The target was a Dabb family protein from Cytophagales.

Target sequence: MKSRRKFLNRLILALPLSYLPFVGTAQLKAKSRMIHQVFFWLNDDTSFEEFKAATKKLGSIGSVKEFKMGTPAPTEARDVVDSSYDLALNMVFDSLEDQNAYQVDPIHLKFIEQHADKWKEVKVYDFVLE

Starting minibinder sequence: QLSYMEQAALAAMQENLEKLRKSGINISLENYLTIFEMYMEKPEEEVEADEDISDEKIDKKVKAAMKKSEKVIKARI

Predicted structure:
């Protein structure tokens, strides 16, 4: 079925030009590899093992080059170390375009739909590898 | 050419995008429409369209898709 793309194309073409971003130079795809890190603080009533199992499925998304999960490491406490989170993700993408594809992937959207009410806080850090 | 319902849907989406931007959530129009269209096509919302083309029913479907889209957009990771 291609109806999804056809509907999207009709709406995009109907946009007034004033709504389009200035696209000439800003639309070039970034090719730098990047890391996408996610840190979850779960609700008290969330099963950690069930949440971890559900989250692991995000690693099957085709644009994710590498997917790792972890918990706070038992390193020495220091003021700059935030070890208060419950679960961490580290994802590698080959480009910003691949991270964008992850963001709209049905697996990611379904995960959000089913599990976003299970955390009380989430923080994301995105950085480009040098 | 856009139908009346498509024009109304586009206007509602543009308003919702502006509200999201004012709240600090920045998403491209293309990504918003991709997510929205996915929720417009979910099977549990089957309607016998050739028998019932009520504007009210279509409007409810658009509003439901916008609400689901907004929820996942705010919670993207």
């Amino acid at each position: 079925m291609k109806s999804r793309r056809k509907f999207l194309n009709r709406l995009i073409l109907a946009l007034p030009l004033s709504y389009l971003p200035f696209v000439g130079t800003a639309q070039l795809k970034a090719k730098s590899r990047m890391i996408h890190q996610v840190f979850f603080w779960l609700n008290d009533d969330t099963s950690f093992e069930e949440f971890k199992a559900a989250t692991k499925k995000l690693g099957s998304i085709g644009s994710v080059k590498e997917f790792k999960m972890g918990t706070p490491a038992p390193t020495e406490a220091r003021d700059v170390v935030d070890s208060s989170y419950d679960l961490a993700l580290n994802m590698v993408f080959d480009s910003l375009e691949d991270q964008n594809a992850y963001q709209v992937d049905p697996i990611h959207l379904k995960f959000i739909e089913q599990h976003a009410d299970k955390w009380k806080e989430v923080k994301v850090y995105d950085f480009v590898l040098e | 050419q856009l139908s009346y319902m498509e024009q109304a849907a586009l206007a509602a989406m543009q308003e919702n995008l502006e509200k999201l931007r004012k709240s600090g959530i920045n998403i491209s129009l293309e990504n918003y429409l991709t997510i929205f269209e996915m929720y417009m096509e979910k099977p549990e919302e089957e309607v016998e369209a050739d028998e019932d083309i009520s504007d009210e029913k279509i409007d409810k479907k658009v509003k439901a898709a916008m609400k689901k889209s907004e929820k996942v957009i705010k919670a993207r990771i």

All structures and binding effects described here were predicted by computation, and none was measured.

## Round 1: positions 2 and 75

The binder received proline in place of Leu2, in its N-terminal loop, and leucine in place of Ala75, in helix 3. It scored about level with the starting sequence, which remained the working design. Neither version could be placed reliably on the target, so contacts offered no explanation.

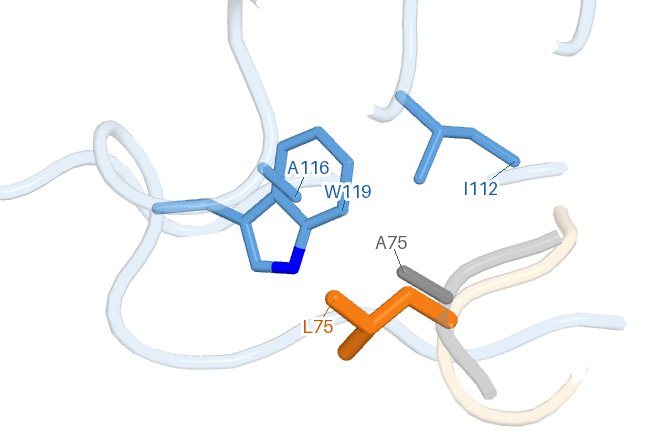
Leucine in place of binder Ala75, with the old side chain gray, the new one orange, and target Ile112, Ala116 and Trp119 blue. Each close-up shows one of several predicted models, with close polar atoms joined by dashes; some don't hold up in repeat predictions, and the text doesn't count them.

## Round 2: positions 2, 6 and 71

The swaps were isoleucine in place of Leu2, aspartate in place of Glu6 in helix 1, and asparagine in place of Lys71 in helix 3. Computed binding stayed about the same, and none was kept. The binder's position on the target remained uncertain.

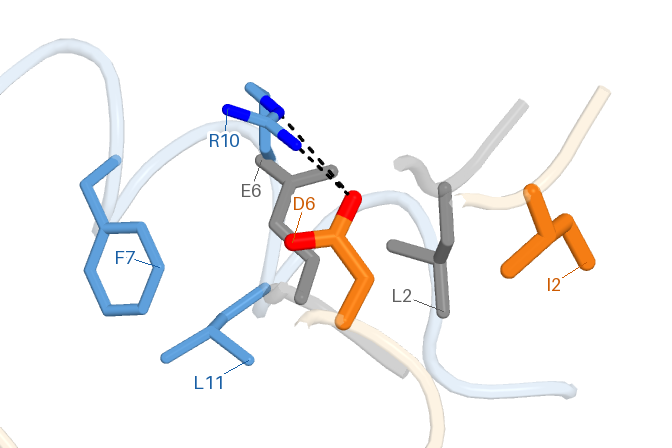
Aspartate in place of binder Glu6 and isoleucine in place of Leu2, with target Phe7, Arg10 and Leu11 and the old binder overlaid on the new pose.

## Round 3: positions 6, 76 and 77

This round put tyrosine in place of Glu6 and, in the binder's C-terminal tail, valine in place of Arg76 and histidine in place of Ile77. Computed binding went down, and the swaps were dropped. Without a dependable model of either complex, the loss could not be traced to any one of them.

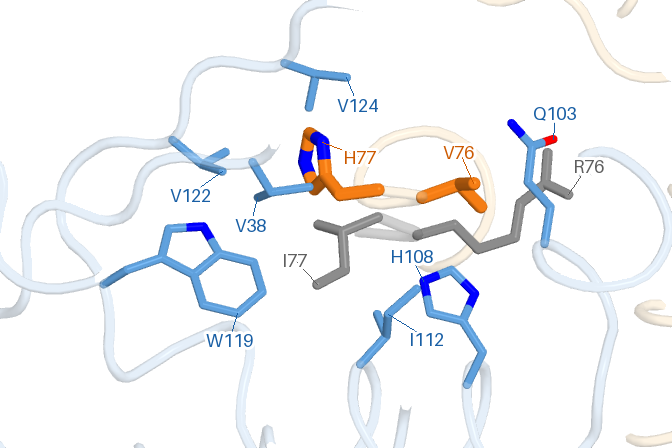
Histidine in place of binder Ile77 and valine in place of Arg76, with target residues including Val38, His108, Ile112 and Trp119.

## Round 4: positions 39 and 77

With histidine in place of Tyr39 in helix 2 and serine in place of Ile77, the binder scored below the working design and was set aside. Serine made the terminal side chain smaller and more polar, but the placement was too uncertain to show whether that mattered.

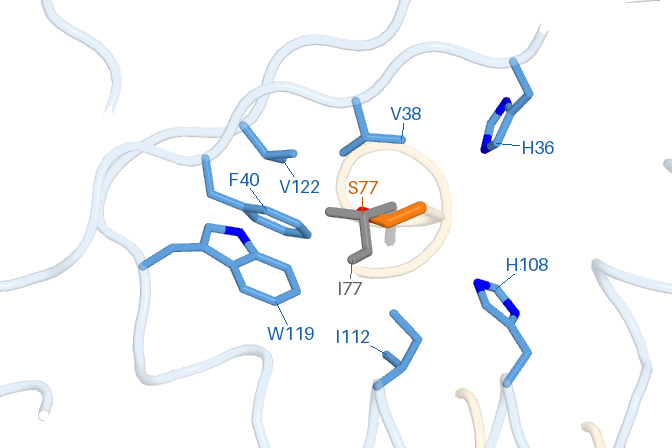
Serine in place of binder Ile77, with target residues including Val38, Phe40, Trp119 and Val122.

## Round 5: positions 1, 10 and 76

The binder took valine in place of Gln1 at its N-terminus, lysine in place of Leu10 in helix 1, and lysine in place of Arg76. Computed binding went down, again with no trustworthy contacts to interpret. The starting sequence stayed as the working design.

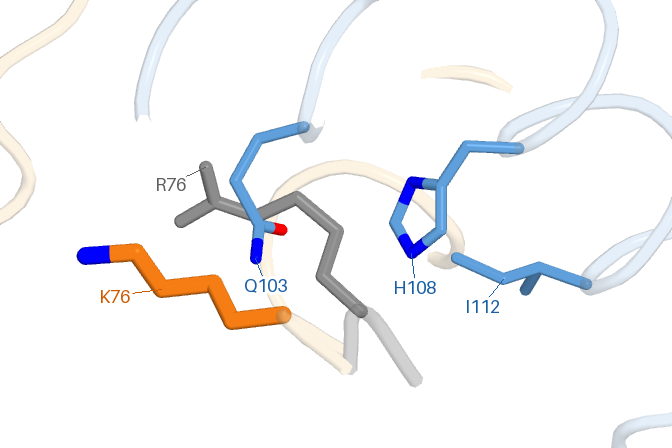
Lysine in place of binder Arg76, with target Gln103, His108 and Ile112.

## Round 6: positions 38 and 39

Helix 2 received tyrosine in place of Met38 and phenylalanine in place of Tyr39. Computed binding went up sharply, and this became the working design.

The binder now had a well-defined position on the target. Its Tyr38 lay against target Pro106 and Leu109, while its Phe39 met Glu113 further along the same target helix. Aromatic rings offer broad surfaces that suit proline, leucine and the carbon stem of glutamate, so the pair plausibly helped seat one helix against the other. The swaps came together, and their contributions could not be separated.

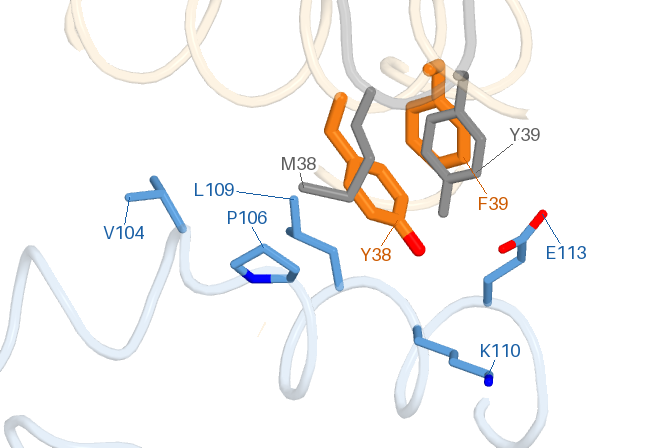
Tyrosine in place of binder Met38 and phenylalanine in place of Tyr39, with target residues including Pro106, Leu109 and Glu113.

## Round 7: position 2

Phenylalanine in place of Leu2 left computed binding essentially unchanged. The binder's leucine had rested against target Arg10, Leu11 and Ala14, and the ring kept only Arg10 and Ala14. Extra bulk on this loop apparently added nothing, and leucine stayed.

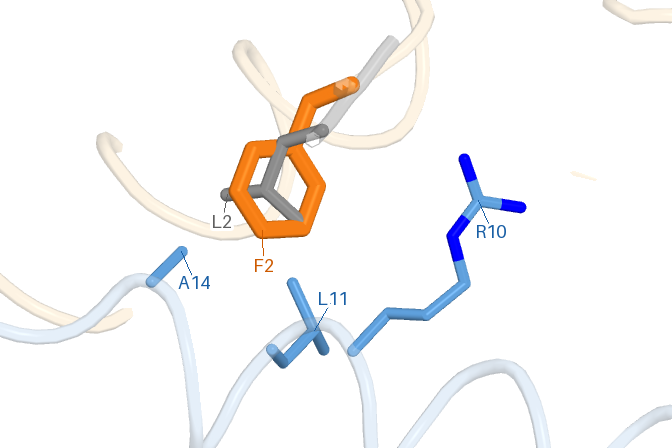
Phenylalanine in place of binder Leu2, with target Arg10, Leu11 and Ala14.

## Round 8: position 76

With leucine in place of Arg76 in the tail, the binder scored above the working design. Arginine had only grazed target Gln103 and Ile112, whereas leucine settled against target His108. A compact nonpolar side chain probably fitted the histidine ring better than a long, charged one that was costly to withdraw from water. The swap was carried forward.

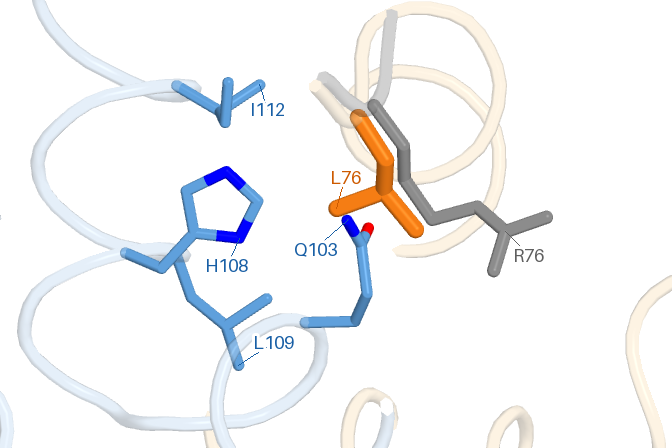
Leucine in place of binder Arg76, with target Gln103, His108, Leu109 and Ile112.

## Round 9: position 58

Phenylalanine in place of Ile58, in helix 3, scored about even with the working design. Isoleucine had made no consistent contact, while the ring reached target Phe7, and binder Leu10 also met target Leu11. However, salt bridges were lost from binder Glu37 and Glu41 to target Arg5, and from binder Lys42 to target Glu113. The gains and losses may have cancelled, and the swap was not adopted.

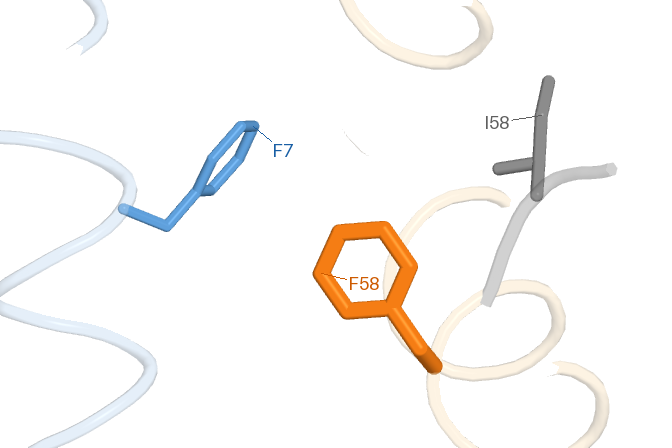
Phenylalanine in place of binder Ile58, with target Phe7 and the old binder overlaid on the new pose.

## Round 10: positions 37 and 72

The swaps were aspartate in place of Glu37 in helix 2 and lysine in place of Val72 in helix 3. Computed binding went down steeply, and both were discarded.

Binder Glu37 had formed a salt bridge with target Arg5 and touched target Leu8, while binder Val72 had sat against target Ile112 and Glu113. After the swaps, the binder could no longer be placed reliably. Forcing a long, charged lysine into valine's nonpolar contact was a plausible cause, though the shorter acid could also have contributed.

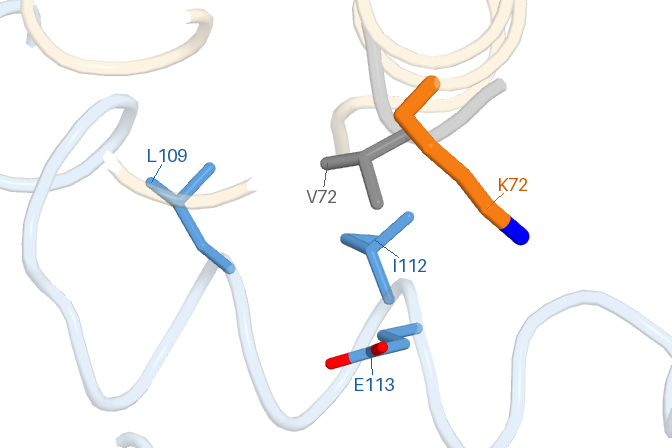
Lysine in place of binder Val72, with target Leu109, Ile112 and Glu113.

## Round 11: position 31

Arginine in place of Asn31, in helix 2, scored below the working design and was dropped. Arginine preserved the hydrogen bond to target Asn100 and the contact with Val104, and added target Gln103, so the local contacts did not explain the decline. The cost may have arisen elsewhere: binder Phe36 left target Phe7, binder Ile77 left target Phe111, and binder Glu44 came close to the similarly charged target Glu113.

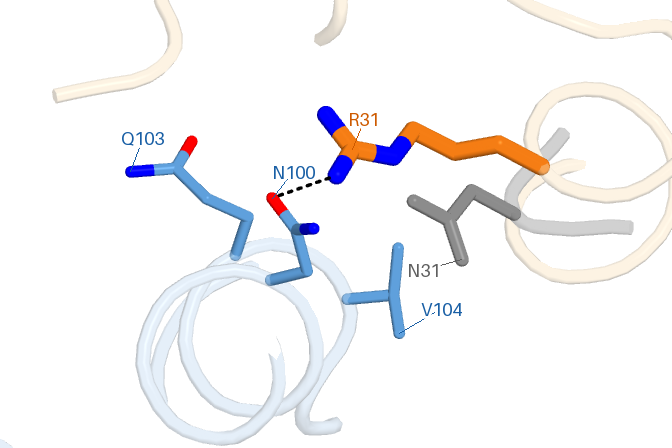
Arginine in place of binder Asn31, with target Asn100, Gln103 and Val104.

## Round 12: positions 30, 38 and 77

This round combined tyrosine in place of Glu30 and tryptophan in place of Tyr38, both in helix 2, with glutamine in place of Ile77. The variant scored far below the working design and was not kept.

Both rings added contact: binder Tyr30 leaned on target Pro21, which glutamate had only brushed, and binder Trp38 reached target Lys110 as well as Pro106 and Leu109. The tail, however, lost much of its hold. Binder Ile77 had filled a largely hydrophobic pocket of target Val38, Phe40, His108, Phe111, Ile112, Trp119 and Val122, with backbone hydrogen bonds to target His36 and Gln103. Glutamine retained only Trp119 and the Gln103 bond, and binder Leu76 came off target His108. A polar amide's poor match to that pocket seemed the likeliest cause, although it was not tested alone.

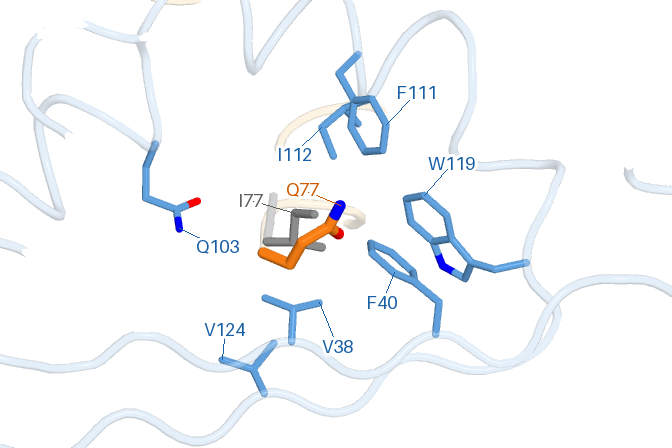
Glutamine in place of binder Ile77, with target residues including Val38, Phe40, Gln103 and Trp119.

## Round 13: positions 37, 40 and 62

The binder took aspartate in place of Glu37 and phenylalanine in place of Met40 in helix 2, plus methionine in place of Val62 in helix 3. Computed binding held roughly steady, and the working design stood.

Binder Asp37 kept target Leu8 but lost the bridge to Arg5. Binder Phe40 stayed against target Arg4, without the former backbone hydrogen bond, and gained target Phe7, which position 62 no longer touched. That aspartate was tolerated here pointed toward the lysine as the main problem in round 10.

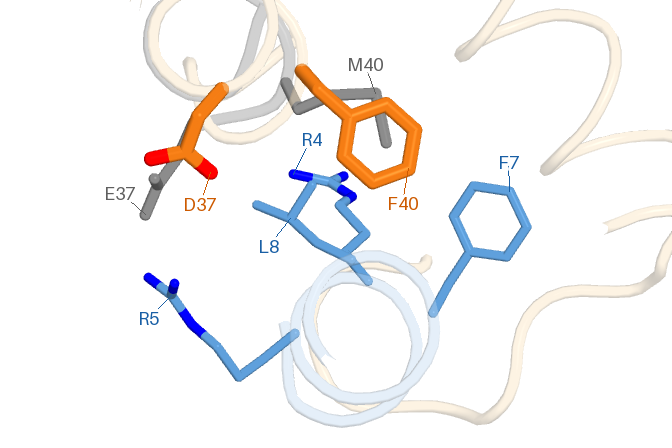
Phenylalanine in place of binder Met40 and aspartate in place of Glu37, with target Arg4, Arg5, Phe7 and Leu8.

## Round 14: positions 31 and 42

With glutamine in place of Asn31 and asparagine in place of Lys42, in the loop after helix 2, computed binding went down. Binder Gln31 still touched target Val104 but lost the hydrogen bond to Asn100, perhaps because its amide sat one carbon further out. Neutral Asn42 gave up the binder's salt bridge to target Glu113, which now had binder Glu44 unfavorably near. Either loss could have mattered, and neither swap was retained.

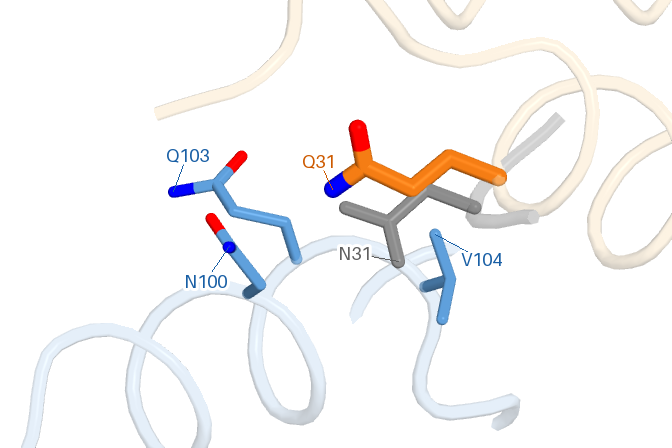
Glutamine in place of binder Asn31, with target Asn100, Gln103 and Val104.

## Round 15: positions 76 and 77

The tail received methionine in place of Leu76 and lysine in place of Ile77. It scored far below the working design, which was left as it was. Binder Met76 kept target His108 and added Gln103, but binder Lys77 lost the backbone hydrogen bonds and nearly the whole pocket, merely brushing target Val122. Burying a charge among nonpolar side chains is costly, so this fitted the reading of round 12.

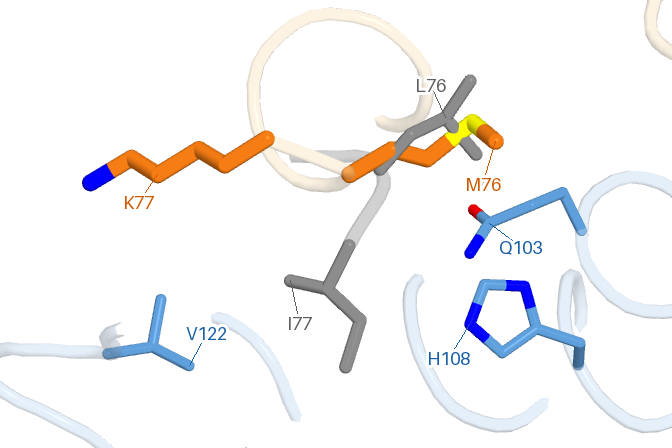
Lysine in place of binder Ile77 and methionine in place of Leu76, with target Gln103, His108 and Val122 and the old binder overlaid on the new pose.

## Round 16: positions 38 and 40

Methionine in place of Tyr38 and isoleucine in place of Met40 sent computed binding down by a wide margin, and both were dropped. Binder Met38 held target Leu109 but not Pro106, while binder Ile40 traded its packing and backbone hydrogen bond with target Arg4 for contact with Phe7. The binder also shifted, and its Ile35 left target Leu109. This suggested that a ring at position 38 helped seat helix 2, though branched isoleucine might also have disturbed it.

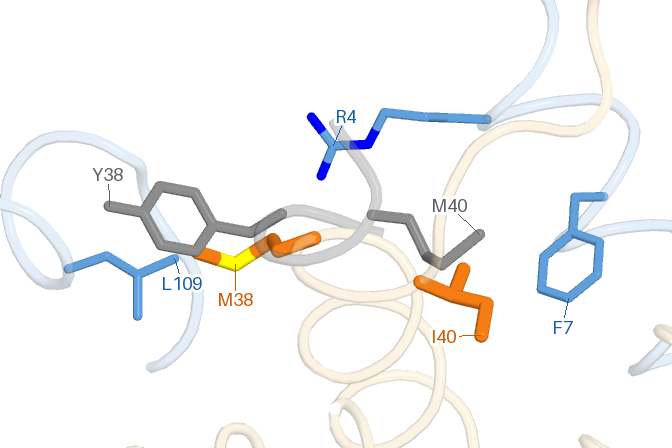
Methionine in place of binder Tyr38 and isoleucine in place of Met40, with target Arg4, Phe7 and Leu109 and the old binder overlaid on the new pose.

## Round 17: positions 6, 9 and 29

Helix 1 took methionine in place of Glu6 and valine in place of Ala9, and helix 2 took arginine in place of Leu29. Computed binding hardly moved, and the swaps were left behind.

Binder Met6 lost the salt bridge to target Arg10, but both it and Val9 gained contact with target Leu11. Binder Arg29 gave up leucine's contacts with target Leu15 and Tyr19. New nonpolar packing around Leu11 may have offset those losses.

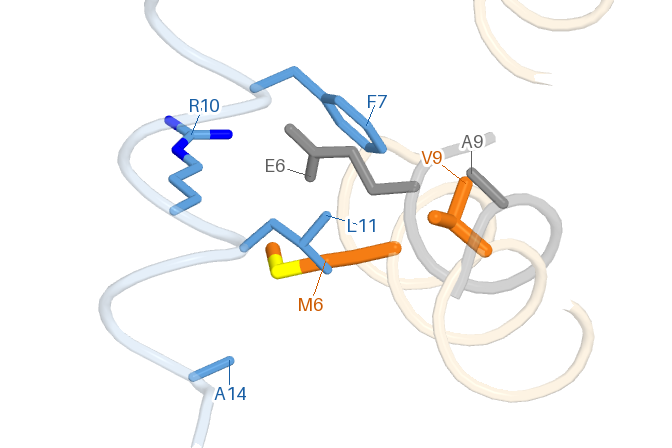
Methionine in place of binder Glu6 and valine in place of Ala9, with target Phe7, Arg10, Leu11 and Ala14.

## Round 18: positions 6, 35 and 76

The swaps were glutamine in place of Glu6, valine in place of Ile35 in helix 2, and tyrosine in place of Leu76. Together they scored far below the working design and were discarded.

The binder moved on the target, its Gln6 exchanging target Phe7 and Arg10 for Leu11, and its Leu2 leaving target Arg10 and Ala14. Binder Val35 kept target Leu109 but lost Val104, while binder Tyr76 touched target Gln103 as well as His108. Because round 17 had tolerated losing the Arg10 bridge, the shorter valine or bulkier tyrosine seemed more suspect, but neither was isolated.

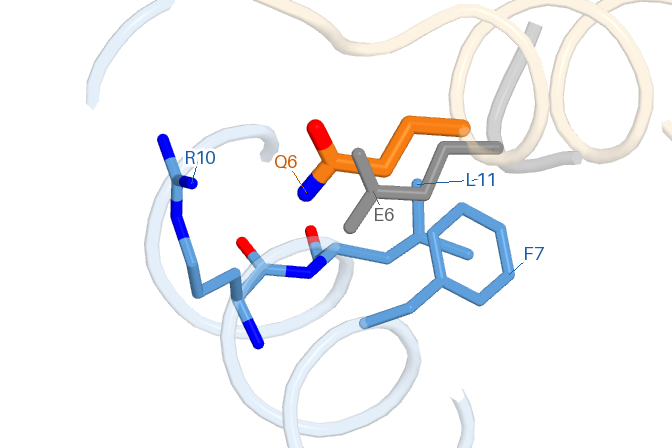
Glutamine in place of binder Glu6, with target Phe7, Arg10 and Leu11 and the old binder overlaid on the new pose.

## Round 19: positions 58, 61 and 68

Helix 3 received phenylalanine in place of Ile58, arginine in place of Lys61, and arginine in place of Lys68. Computed binding went up, and all three were carried forward.

Binder Phe58 again reached target Phe7. Binder Arg61 stayed against target Arg4 and, though still positive, avoided the close approach of like charges seen with lysine. Binder Arg68 formed a salt bridge with target Glu113, which lysine had scarcely reached, while the bridges from binder Glu41 to target Arg5 and binder Lys42 to target Glu113 disappeared. Since Phe58 alone had made little difference, the gain probably required one or both arginines, possibly acting with the ring.

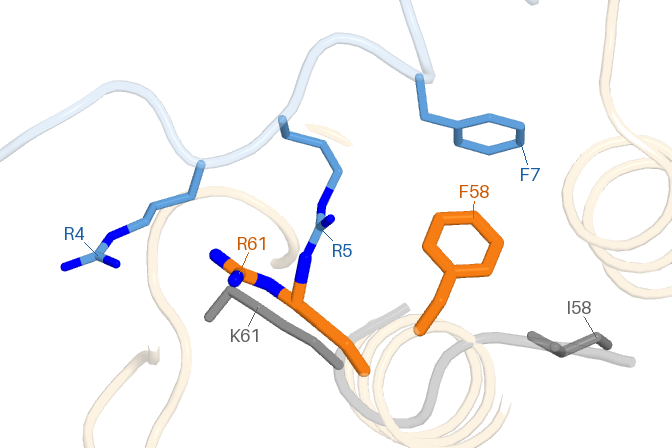
Arginine in place of binder Lys61 and phenylalanine in place of Ile58, with target Arg4, Arg5 and Phe7.

## What the predictions favored

The round 19 design was the best overall, scoring far above the start with a confidently modelled interface. It carried Tyr38, Phe39, Phe58, Arg61, Arg68 and Leu76 as its new residues.

Final sequence: QLSYMEQAALAAMQENLEKLRKSGINISLENYLTIFEYFMEKPEEEVEADEDISDEKFDKRVKAAMKRSEKVIKALI

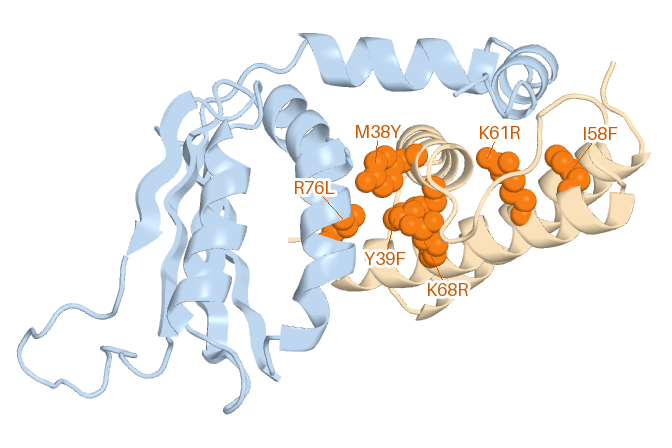
The whole final complex, with the target pale blue, the binder pale orange, and side chains that differ from the start as orange spheres.

The predictions favored a nonpolar binder tail, with Ile77 in the pocket around target Val38, Phe40 and Trp119, and Leu76 against target His108. Along the target helix from Asn100 to Glu113, they favored the binder's aromatic pair Tyr38 and Phe39, flanked by nonpolar Ile35 and Val72, with a short hydrogen-bonding Asn31. A positive partner for target Glu113, finally binder Arg68, also appeared helpful. Contacts around target Phe7 and Leu11 were more interchangeable, and an added ring there was not enough by itself.

The changes to avoid, inferred mostly from combined swaps, were polar or charged residues at binder position 77, lysine at 72, longer side chains at 31, loss of the ring at 38, and possibly a smaller residue at 35 or a bulkier one at 76.